The starting design is an antibody Fv, with a heavy chain (HC) and a light chain (LC), that sits against a DUF1330 domain-containing protein. Binding is judged throughout from predicted structures, and nothing has been measured.

Target sequence: MPLTLCVLLWAVDGQVRSLARYEDEVLALVPRHGGRVLSRVRSMPGEDAARPTEVQVIEMPDDAALAAYMGDPDRVALADLRDRSVARTEIVRVEQVVG

Starting design: VH: QVQLVQSGAEVKKPGSSVKVSCKASGGTFKHYAVGWVRQAPGQGLEWVGSVYTTFGYKNYARKFQGRVTITADKSSNIAYMELTSLRFEDTAVYYCARDKDDEDPNRFNIDSIDFGVWGQGTTVTVSS VL: QSALTQPPSASGSPGQSVTISCTGTYNPNRNMDYVSWYQQHAGKVPKLMIFEVNKRPSGVPDRFSGSKSGNTASLTVSGLQAEDEADYYCSSQLTSSEPLVFGGGTKLTVL

Folding the sequences together gives this model.
């Protein structure tokens, strides 16, 4: 059963560019697992810590594909970059509104 | 009310492995982070690792990396921790725990965990 | 050494307030936004008392409160009662791949 995920990401202070680089790398792996990146947006510059740095909408074909993506060795190999770049990730299951 | 029931005490020799089970009753592991925390005699709490059951996303504390495997079976509501190459220092009570009940089942923060539900603990003794 | 430093002990008399500190040495999330506090009575399992700095789970009395300032989080127990005698552990994120680390614990004694 297809999944649609809204992913909210907060960068480590001063690491907006490295978060973008990390996300460039890991999102490139989404199609390998049958998924699509439906939208990727970045917050305009500002100092409000409550605003996410990036928001992404990702579609995966099922739970198994999502798990395979999260465990992809090429994704896992980027753990050190993730640790430097991403302070917080929130994932919300959503449904697409057609219309 | 969810309860976590763990397998019984184990006595093991150095170099061997142990596998501890944790079953949820009156609730589920689905949509929750499930993890393991240990406590050596007279010592504090130490996080071992966790899995977000929805995503299969796993993290292990650095000191256990390569020696621990944590799994959770959504259909049976049983989680497992397997720790290999046991040392005397691994003697501890091992708790399974699940993220708190207030979590929205459709919203996850994979960068923090708050364990609101705890098993009774499983004593693992490593002795010659 | 733990990345979260707590005093090894604290004490107070019934009816008083006691504050237990939890100081992060270095954390890229640095603002201690996800600090939690656990209570553990001798021989018992831990119990979550505070999460996200200052939120109480259902069933935790409001005499338990949390706060933070800079890299230091605090648990305050007001109206101290004998049953508050326990070990208290703070927790927070160490890194994004290590989402949980505990402080060394504080033994609270009610005099």
């Amino acid at each position: 059963m297809p999944l649609t995920l809204c992913v909210l990401l907060w960068a480590v202070d001063g690491q907006v560019r490295s978060l973008a680089r990390y996300e460039d790398e890991v999102l490139a792996l989404v199609p390998r697992h049958g998924g699509r990146v439906l939208s990727r947006v970045r917050s305009m510059p500002g100092e409000d810590a409550a605003r996410p740095t990036e928001v992404q909408v990702i579609e995966m074909p099922d739970d198994a594909a999502l798990a395979a993506y999260m465990g992809d060795p090429d994704r896992v190999a980027l753990a050190d970059l993730r640790d430097r770049s991403v302070a917080r990730t929130e994932i919300v299951r959503v449904e697409q509104v057609v219309g | 009310q969810v309860q976590l029931v763990q397998s019984g005490a184990e006595v093991k020799k150095p170099g061997s492995s142990v596998k501890v089970s944790c079953k949820a009753s009156g609730g589920t592991f689905k949509h929750y982070a499930v993890g393991w925390v240990r406590q050596a005699p007279g010592q504090g709490l130490e996080w071992v690792g966790s899995v977000y059951t929805t995503f299969g996303y796993k993290n292990y504390a650095r000191k256990f990396q390569g020696r621990v495997t944590i799994t959770a079976d959504k259909s049976s509501n049983i989680a497992y921790m397997e720790l290999t190459s046991l040392r005397f220092e691994d003697t501890a009570v091992y708790y399974c725990a699940r993220d708190k009940d207030d979590e929205d089942p459709n919203r996850f923060n994979i960068d923090s965990i708050d364990f609101g539900v705890w098993g009774q603990g499983t004593t693992v003794t490593v002795s010659s | 050494q733990s990345a979260l430093t707590q005093p090894p002990s604290a004490s107070g008399s019934p009816g008083q307030s006691v504050t237990i500190s939890c100081t992060g040495t270095y954390n890229p999330n640095r603002n201690m936004d996800y600090v939690s506090w656990y209570q553990q009575h001798a021989g018992k399992v831990p119990k979550l008392m505070i999460f996200e700095v200052n939120k109480r789970p259902s069933g935790v009395p409001d005499r338990f409160s949390g706060s933070k300032s800079g890299n230091t989080a605090s648990l305050t127990v007001s109206g101290l009662q004998a049953e508050d005698e326990a070990d208290y552990y703070c927790s927070s994120q160490l890194t994004s791949s290590e989402p949980l680390v505990f402080g060394g614990g504080t033994k609270l004694t009610v005099l």

Numbering runs sequentially along each chain, and binder residues carry HC or LC. CDR-H3 pairs backbone to backbone with the target strand at T89, I91 and R93. CDR-H2 leans on the helix bearing target L66 and M70, while the LC loops meet R82, D83, A87 and R88. Each mutant is compared with the template, the best design so far.

HC D111 in CDR-H3 forms a salt bridge with R82 and hydrogen-bonds to T89, and LC N29 in CDR-L1 rests on A87. Would HC D111E with LC N29V make a stronger or weaker candidate? Much weaker, the prediction says. The glutamate keeps those bonds and the valine meets V12, but the pose shifts and other LC contacts with R82, A87 and R88 disappear. The longer acid may push the partners out of register.

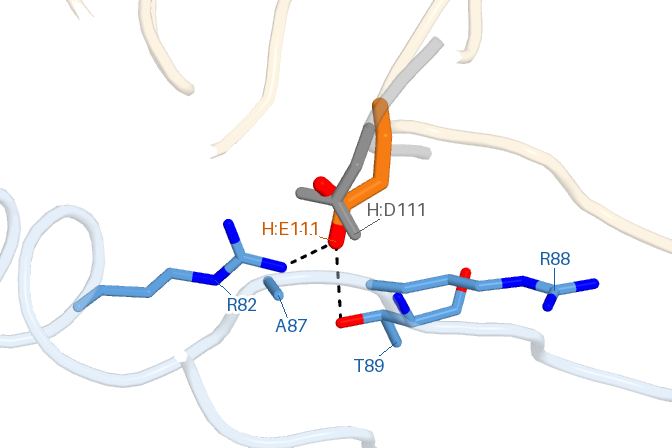
HC D111E near target R82 and T89, with the old side chain gray, the new one orange and target residues blue. Each close-up shows one of several predicted models, with close polar atoms joined by dashes; only those that persist from model to model count as bonds in the text.

HC F108 in CDR-H3 pairs with and packs against I91, while LC Y34 in CDR-L1 hydrogen-bonds to R88. How do HC F108N and LC Y34Q change affinity? They are predicted to lower it sharply. No reliable pose emerges, perhaps because two broad rings give way to smaller polar groups.

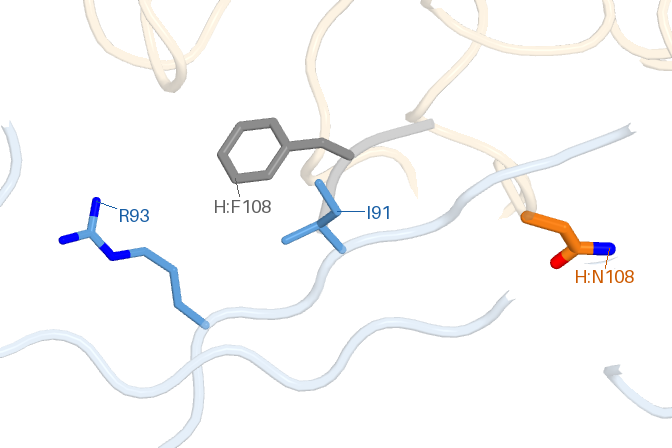
HC F108N laid onto the template's pose, beside target I91 and R93.

HC Y57 in CDR-H2 lies on M70, HC N109 in CDR-H3 touches E90, and LC S96 in CDR-L3 hydrogen-bonds to R82 and D83. Are HC Y57F, HC N109D and LC S96L beneficial, detrimental or neutral? Highly detrimental, by computation. The complex has no dependable arrangement. Aspartate could repel E90, and leucine's side chain cannot hydrogen-bond.

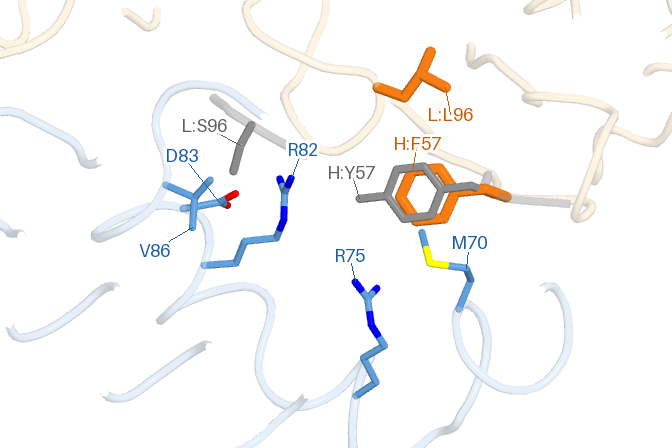
LC S96L and HC Y57F laid onto the template's pose, near target M70, R82 and D83.

LC R30 in CDR-L1 grazes V12 and A87, and LC S97 in CDR-L3 hydrogen-bonds to D83. Is a mutant with LC R30M and LC S97E a stronger or weaker prospect? Weaker, as modelled. The methionine finds no lasting partner, the glutamate moves to A79, and the pose shifts. An acid probably sits poorly beside D83.

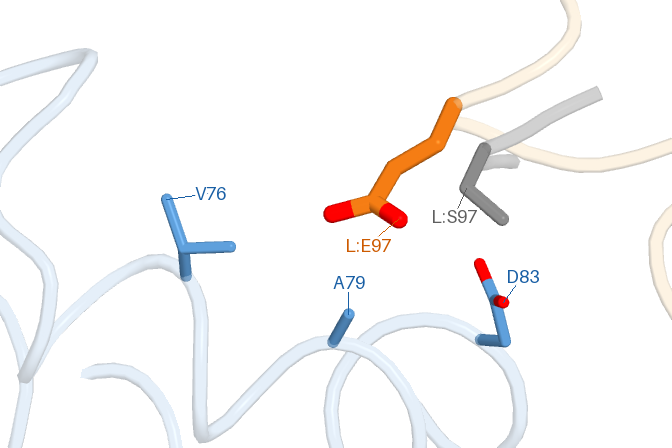
LC S97E with target V76, A79 and D83.

HC T54 in CDR-H2 brushes R93, and HC N106 in CDR-H3 packs on R93 and pairs with its backbone. What do HC T54I and HC N106Y do to affinity? They are expected to raise it, and this becomes the template. Both positions keep their contacts, while HC K74 gains a salt bridge to D63 and LC S96 a bond to the V86 backbone. A ring may cover arginine's flat end better than an amide does.

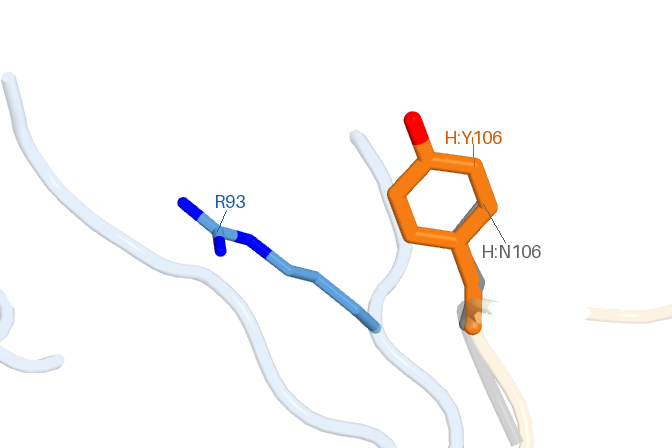
HC N106Y beside target R93.

In this template HC F108 pairs with I91, LC N29 has no regular partner, and LC Q93 in CDR-L3 bonds to the A87 backbone. Do HC F108M, LC N29Y and LC Q93Y help, hurt or make no difference? They are predicted to hurt. The pairing survives and LC Y93 bonds to R82 and D83, but HC Y57 loses a bond it had formed with R82, and LC Y34 its bond to R88. The new ring may compete for R82.

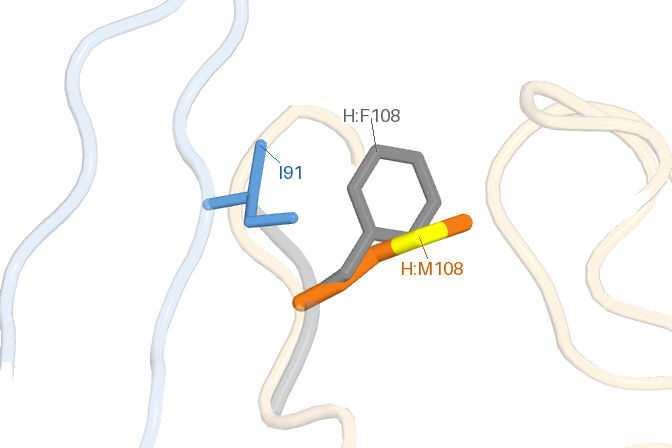
HC F108M beside target I91.

Neither HC Y52 in CDR-H2 nor LC N29 touches the target consistently. Would HC Y52W with LC N29G bind more strongly or more weakly? More strongly, the model suggests, and both are carried forward. The tryptophan stays clear, and the glycine only skims V12, D13 and A87. Contacts do not explain the gain, though glycine may let the loop settle.

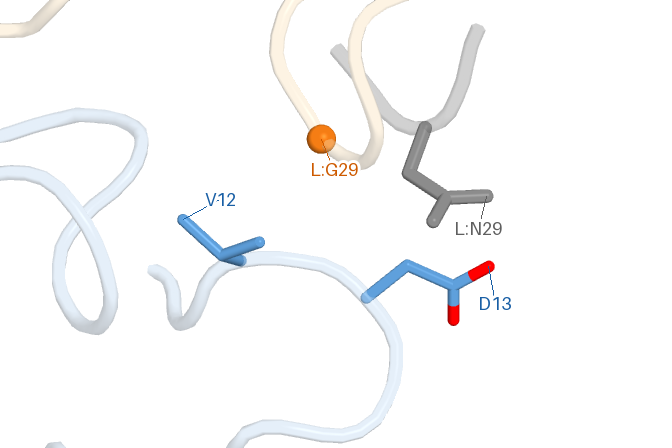
LC N29G near target V12 and D13.

HC D102 in CDR-H3 lacks a steady partner, and HC F108 still pairs with I91. Which way do HC D102T and HC F108Y move affinity? Upward, in the prediction, so both join the template. The tyrosine keeps the pairing and packs against I91 and R93. Its ring and polar tip plausibly suit this mixed surface, although the threonine, still out of contact, may also contribute.

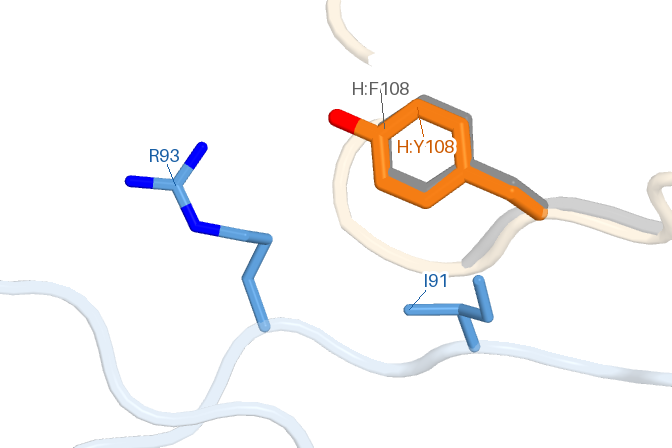
HC F108Y with target I91 and R93.

HC Y106 lies on R93, while HC I110 in CDR-H3 pairs with T89 and packs against T89 and I91. Are HC Y106A and HC I110Y favorable, unfavorable or neutral? The computed effect is very unfavorable. No convincing pose remains. Alanine offers R93 little surface, and tyrosine may overfill the isoleucine's space.

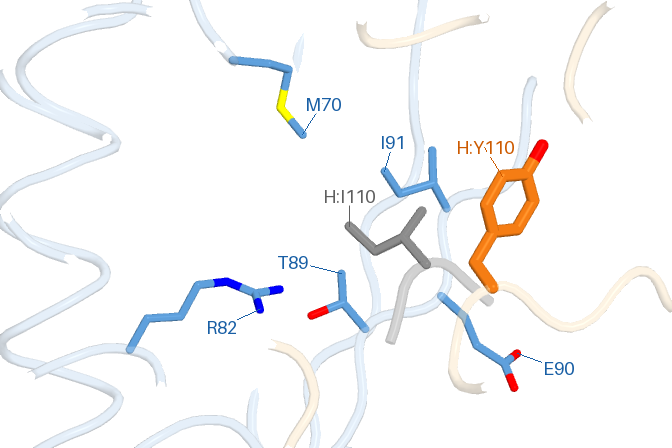
HC I110Y laid onto the template's pose, near target M70, T89 and I91.

HC G56 in CDR-H2 just reaches A67, and LC R30 now hydrogen-bonds to the backbones of D83 and V86. Do HC G56P and LC R30S give a stronger or weaker candidate? A far weaker one is predicted. Proline packs on A67, but the serine loses hold of the target and the HC K74 salt bridge goes. Serine is probably too short, and proline may strain its loop.

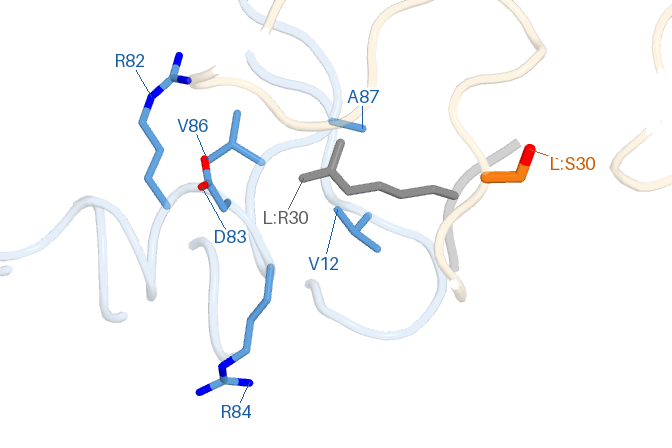
LC R30S near target D83, V86 and A87.

Beside HC Y106 and its contact with R93, HC R107 forms a salt bridge with E90 while lying near the like-charged R88. How does affinity respond to HC Y106T and HC R107N? Modelled affinity falls steeply. The threonine keeps only the backbone pairing, and the asparagine packs on V92. Relieving repulsion apparently cannot repay the lost salt bridge and packing.

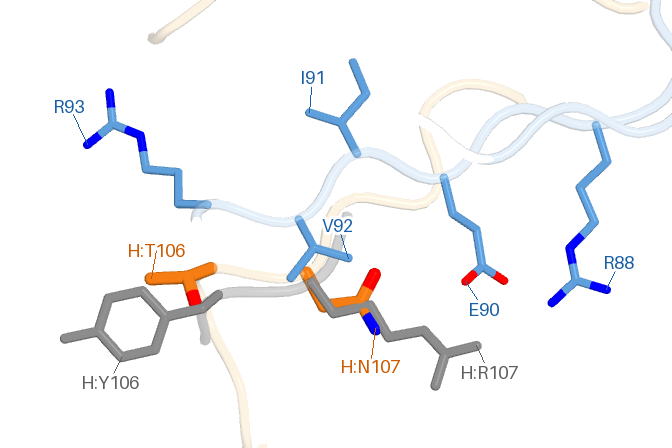
HC R107N and HC Y106T along target R88, E90, V92 and R93.

LC Y34 packs on and bonds to R88, and LC S96 bonds to R82 and D83. Are LC Y34R and LC S96G beneficial, detrimental or neutral? Roughly neutral in the prediction, so the template stays. The arginine brings like charge near R88, and the glycine bonds to D83 through its backbone. The contacts do not explain this tolerance, but neither original side chain seems indispensable.

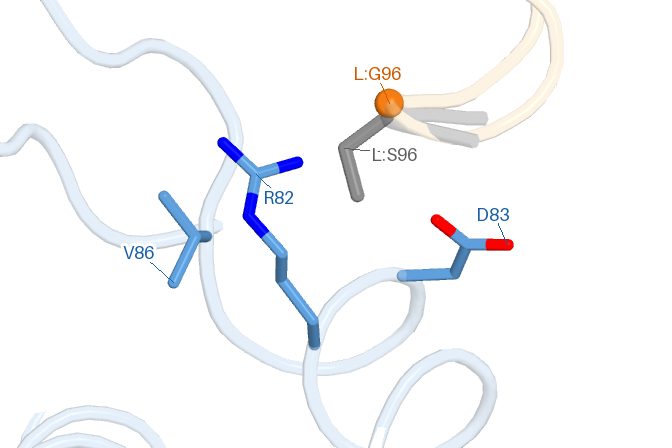
LC S96G with target R82, D83 and V86.

HC Y57 rests on M70 and bonds to R82, much as LC Y34 engages R88. Would removing both hydroxyls, through HC Y57F and LC Y34F, strengthen or weaken binding? Weaken it, the modelling indicates. Both hydrogen bonds vanish and HC F57 hardly meets M70, although LC E52 gains a salt bridge to R88. Since LC 34 has tolerated change, the HC hydroxyl may matter more.

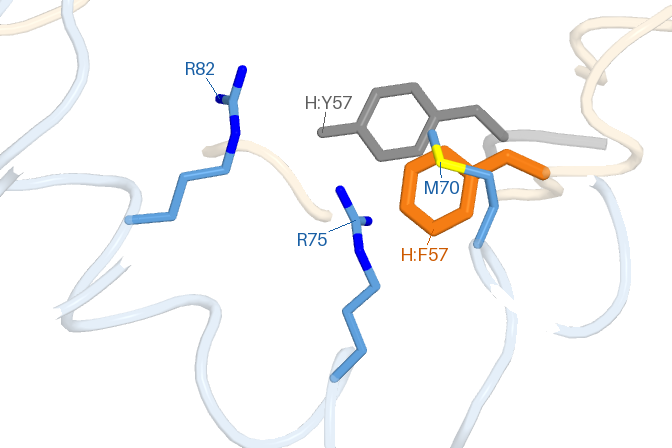
HC Y57F near target M70, R75 and R82.

HC T53 in CDR-H2 and HC D99 and HC S112 in CDR-H3 make no stable target contact. How do HC T53V, HC D99S and HC S112Q affect affinity? They raise predicted affinity, and all enter the template. None of the new residues engages the target either, so any explanation, such as better support for the loops, is a guess.

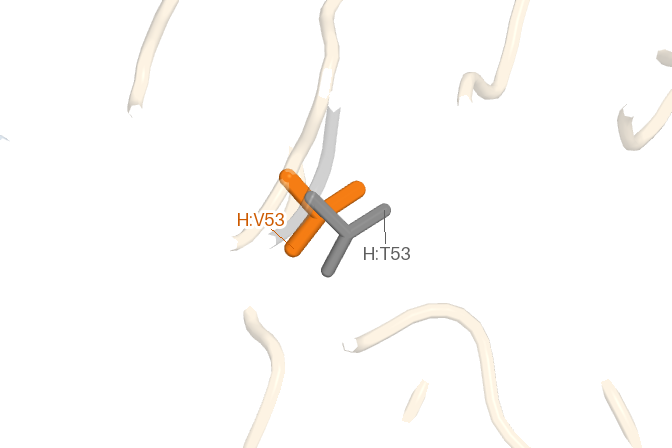
HC T53V, with no target residue close enough to be drawn.

HC Y57 still spans M70 and R82, and HC Y106 covers R93. Are HC Y57G and HC Y106Q a gain, a loss or neither? A large predicted loss. Glycine scarcely touches M70, and glutamine retains only the backbone pairing. HC I54 and HC Y108 take up packing on R93, but apparently cannot replace the missing rings.

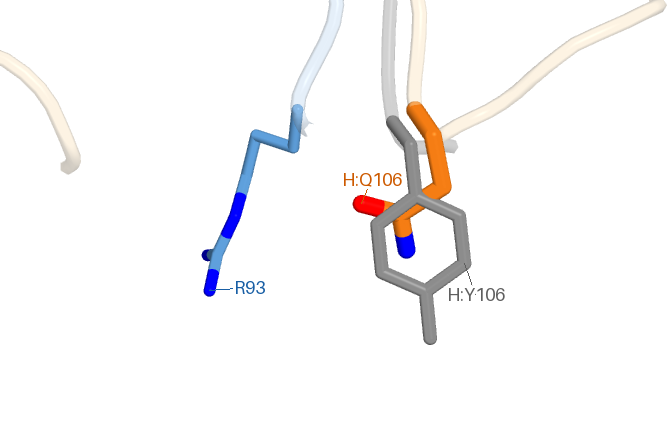
HC Y106Q beside target R93.

HC I110 pairs with T89, LC G29 skims D13, and LC R30 holds the D83 and V86 backbones. Would HC I110P, LC G29F and LC R30K make a stronger or weaker binder? Far weaker, as computed. The phenylalanine meets V12 and the lysine switches to the A87 backbone. Proline keeps the packing but has no backbone NH to donate, and the lost pairing with T89 is a likely cost.

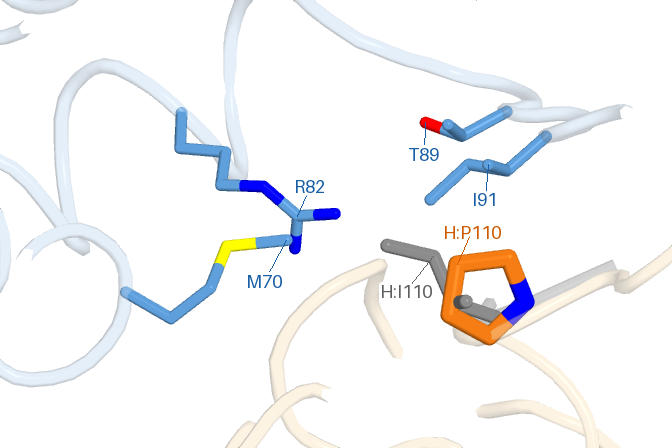
HC I110P near target M70, R82, T89 and I91.

The best design overall carries HC Y52W, T53V, T54I, D99S, D102T, N106Y, F108Y and S112Q, plus LC N29G. Its modelled interface is confident, and it is predicted to bind far better than the start.

Final design: VH: QVQLVQSGAEVKKPGSSVKVSCKASGGTFKHYAVGWVRQAPGQGLEWVGSVWVIFGYKNYARKFQGRVTITADKSSNIAYMELTSLRFEDTAVYYCARSKDTEDPYRYNIDQIDFGVWGQGTTVTVSS VL: QSALTQPPSASGSPGQSVTISCTGTYNPGRNMDYVSWYQQHAGKVPKLMIFEVNKRPSGVPDRFSGSKSGNTASLTVSGLQAEDEADYYCSSQLTSSEPLVFGGGTKLTVL

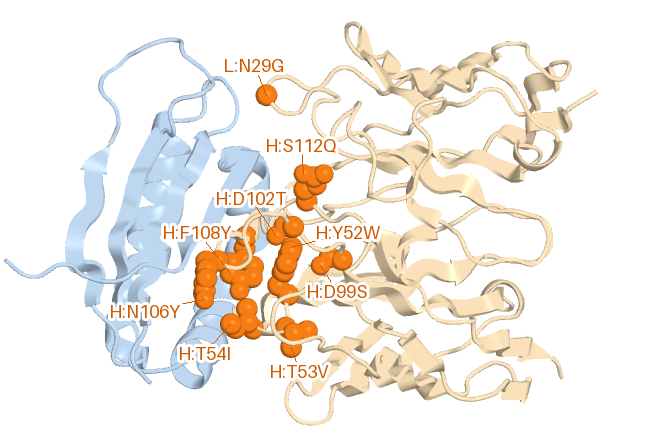
The final complex, with the target pale blue, the binder pale orange and side chains that differ from the start as orange spheres.

Substitutions always came in groups, so advice on any one position is an inference. The predictions favor CDR-H3 pairing with the target strand, with tyrosines at HC 106 and 108 against R93 and I91, arginine at HC 107 for E90, isoleucine at HC 110, and a short acid at HC 111 for R82 and T89. On the helical side they favor keeping HC F55 on L66 and M70, and HC Y57 between M70 and R82. In the LC they favor glycine at 29, arginine at 30 to reach the D83 and V86 backbones, and a small hydrogen-bonding residue at 97 for D83, while 34 and 96 allow some latitude. They disfavor proline in the paired strand, giving up the rings at HC 57, 106 or 108, extra bulk at HC 110 or LC 29, and new acids facing D83 or E90.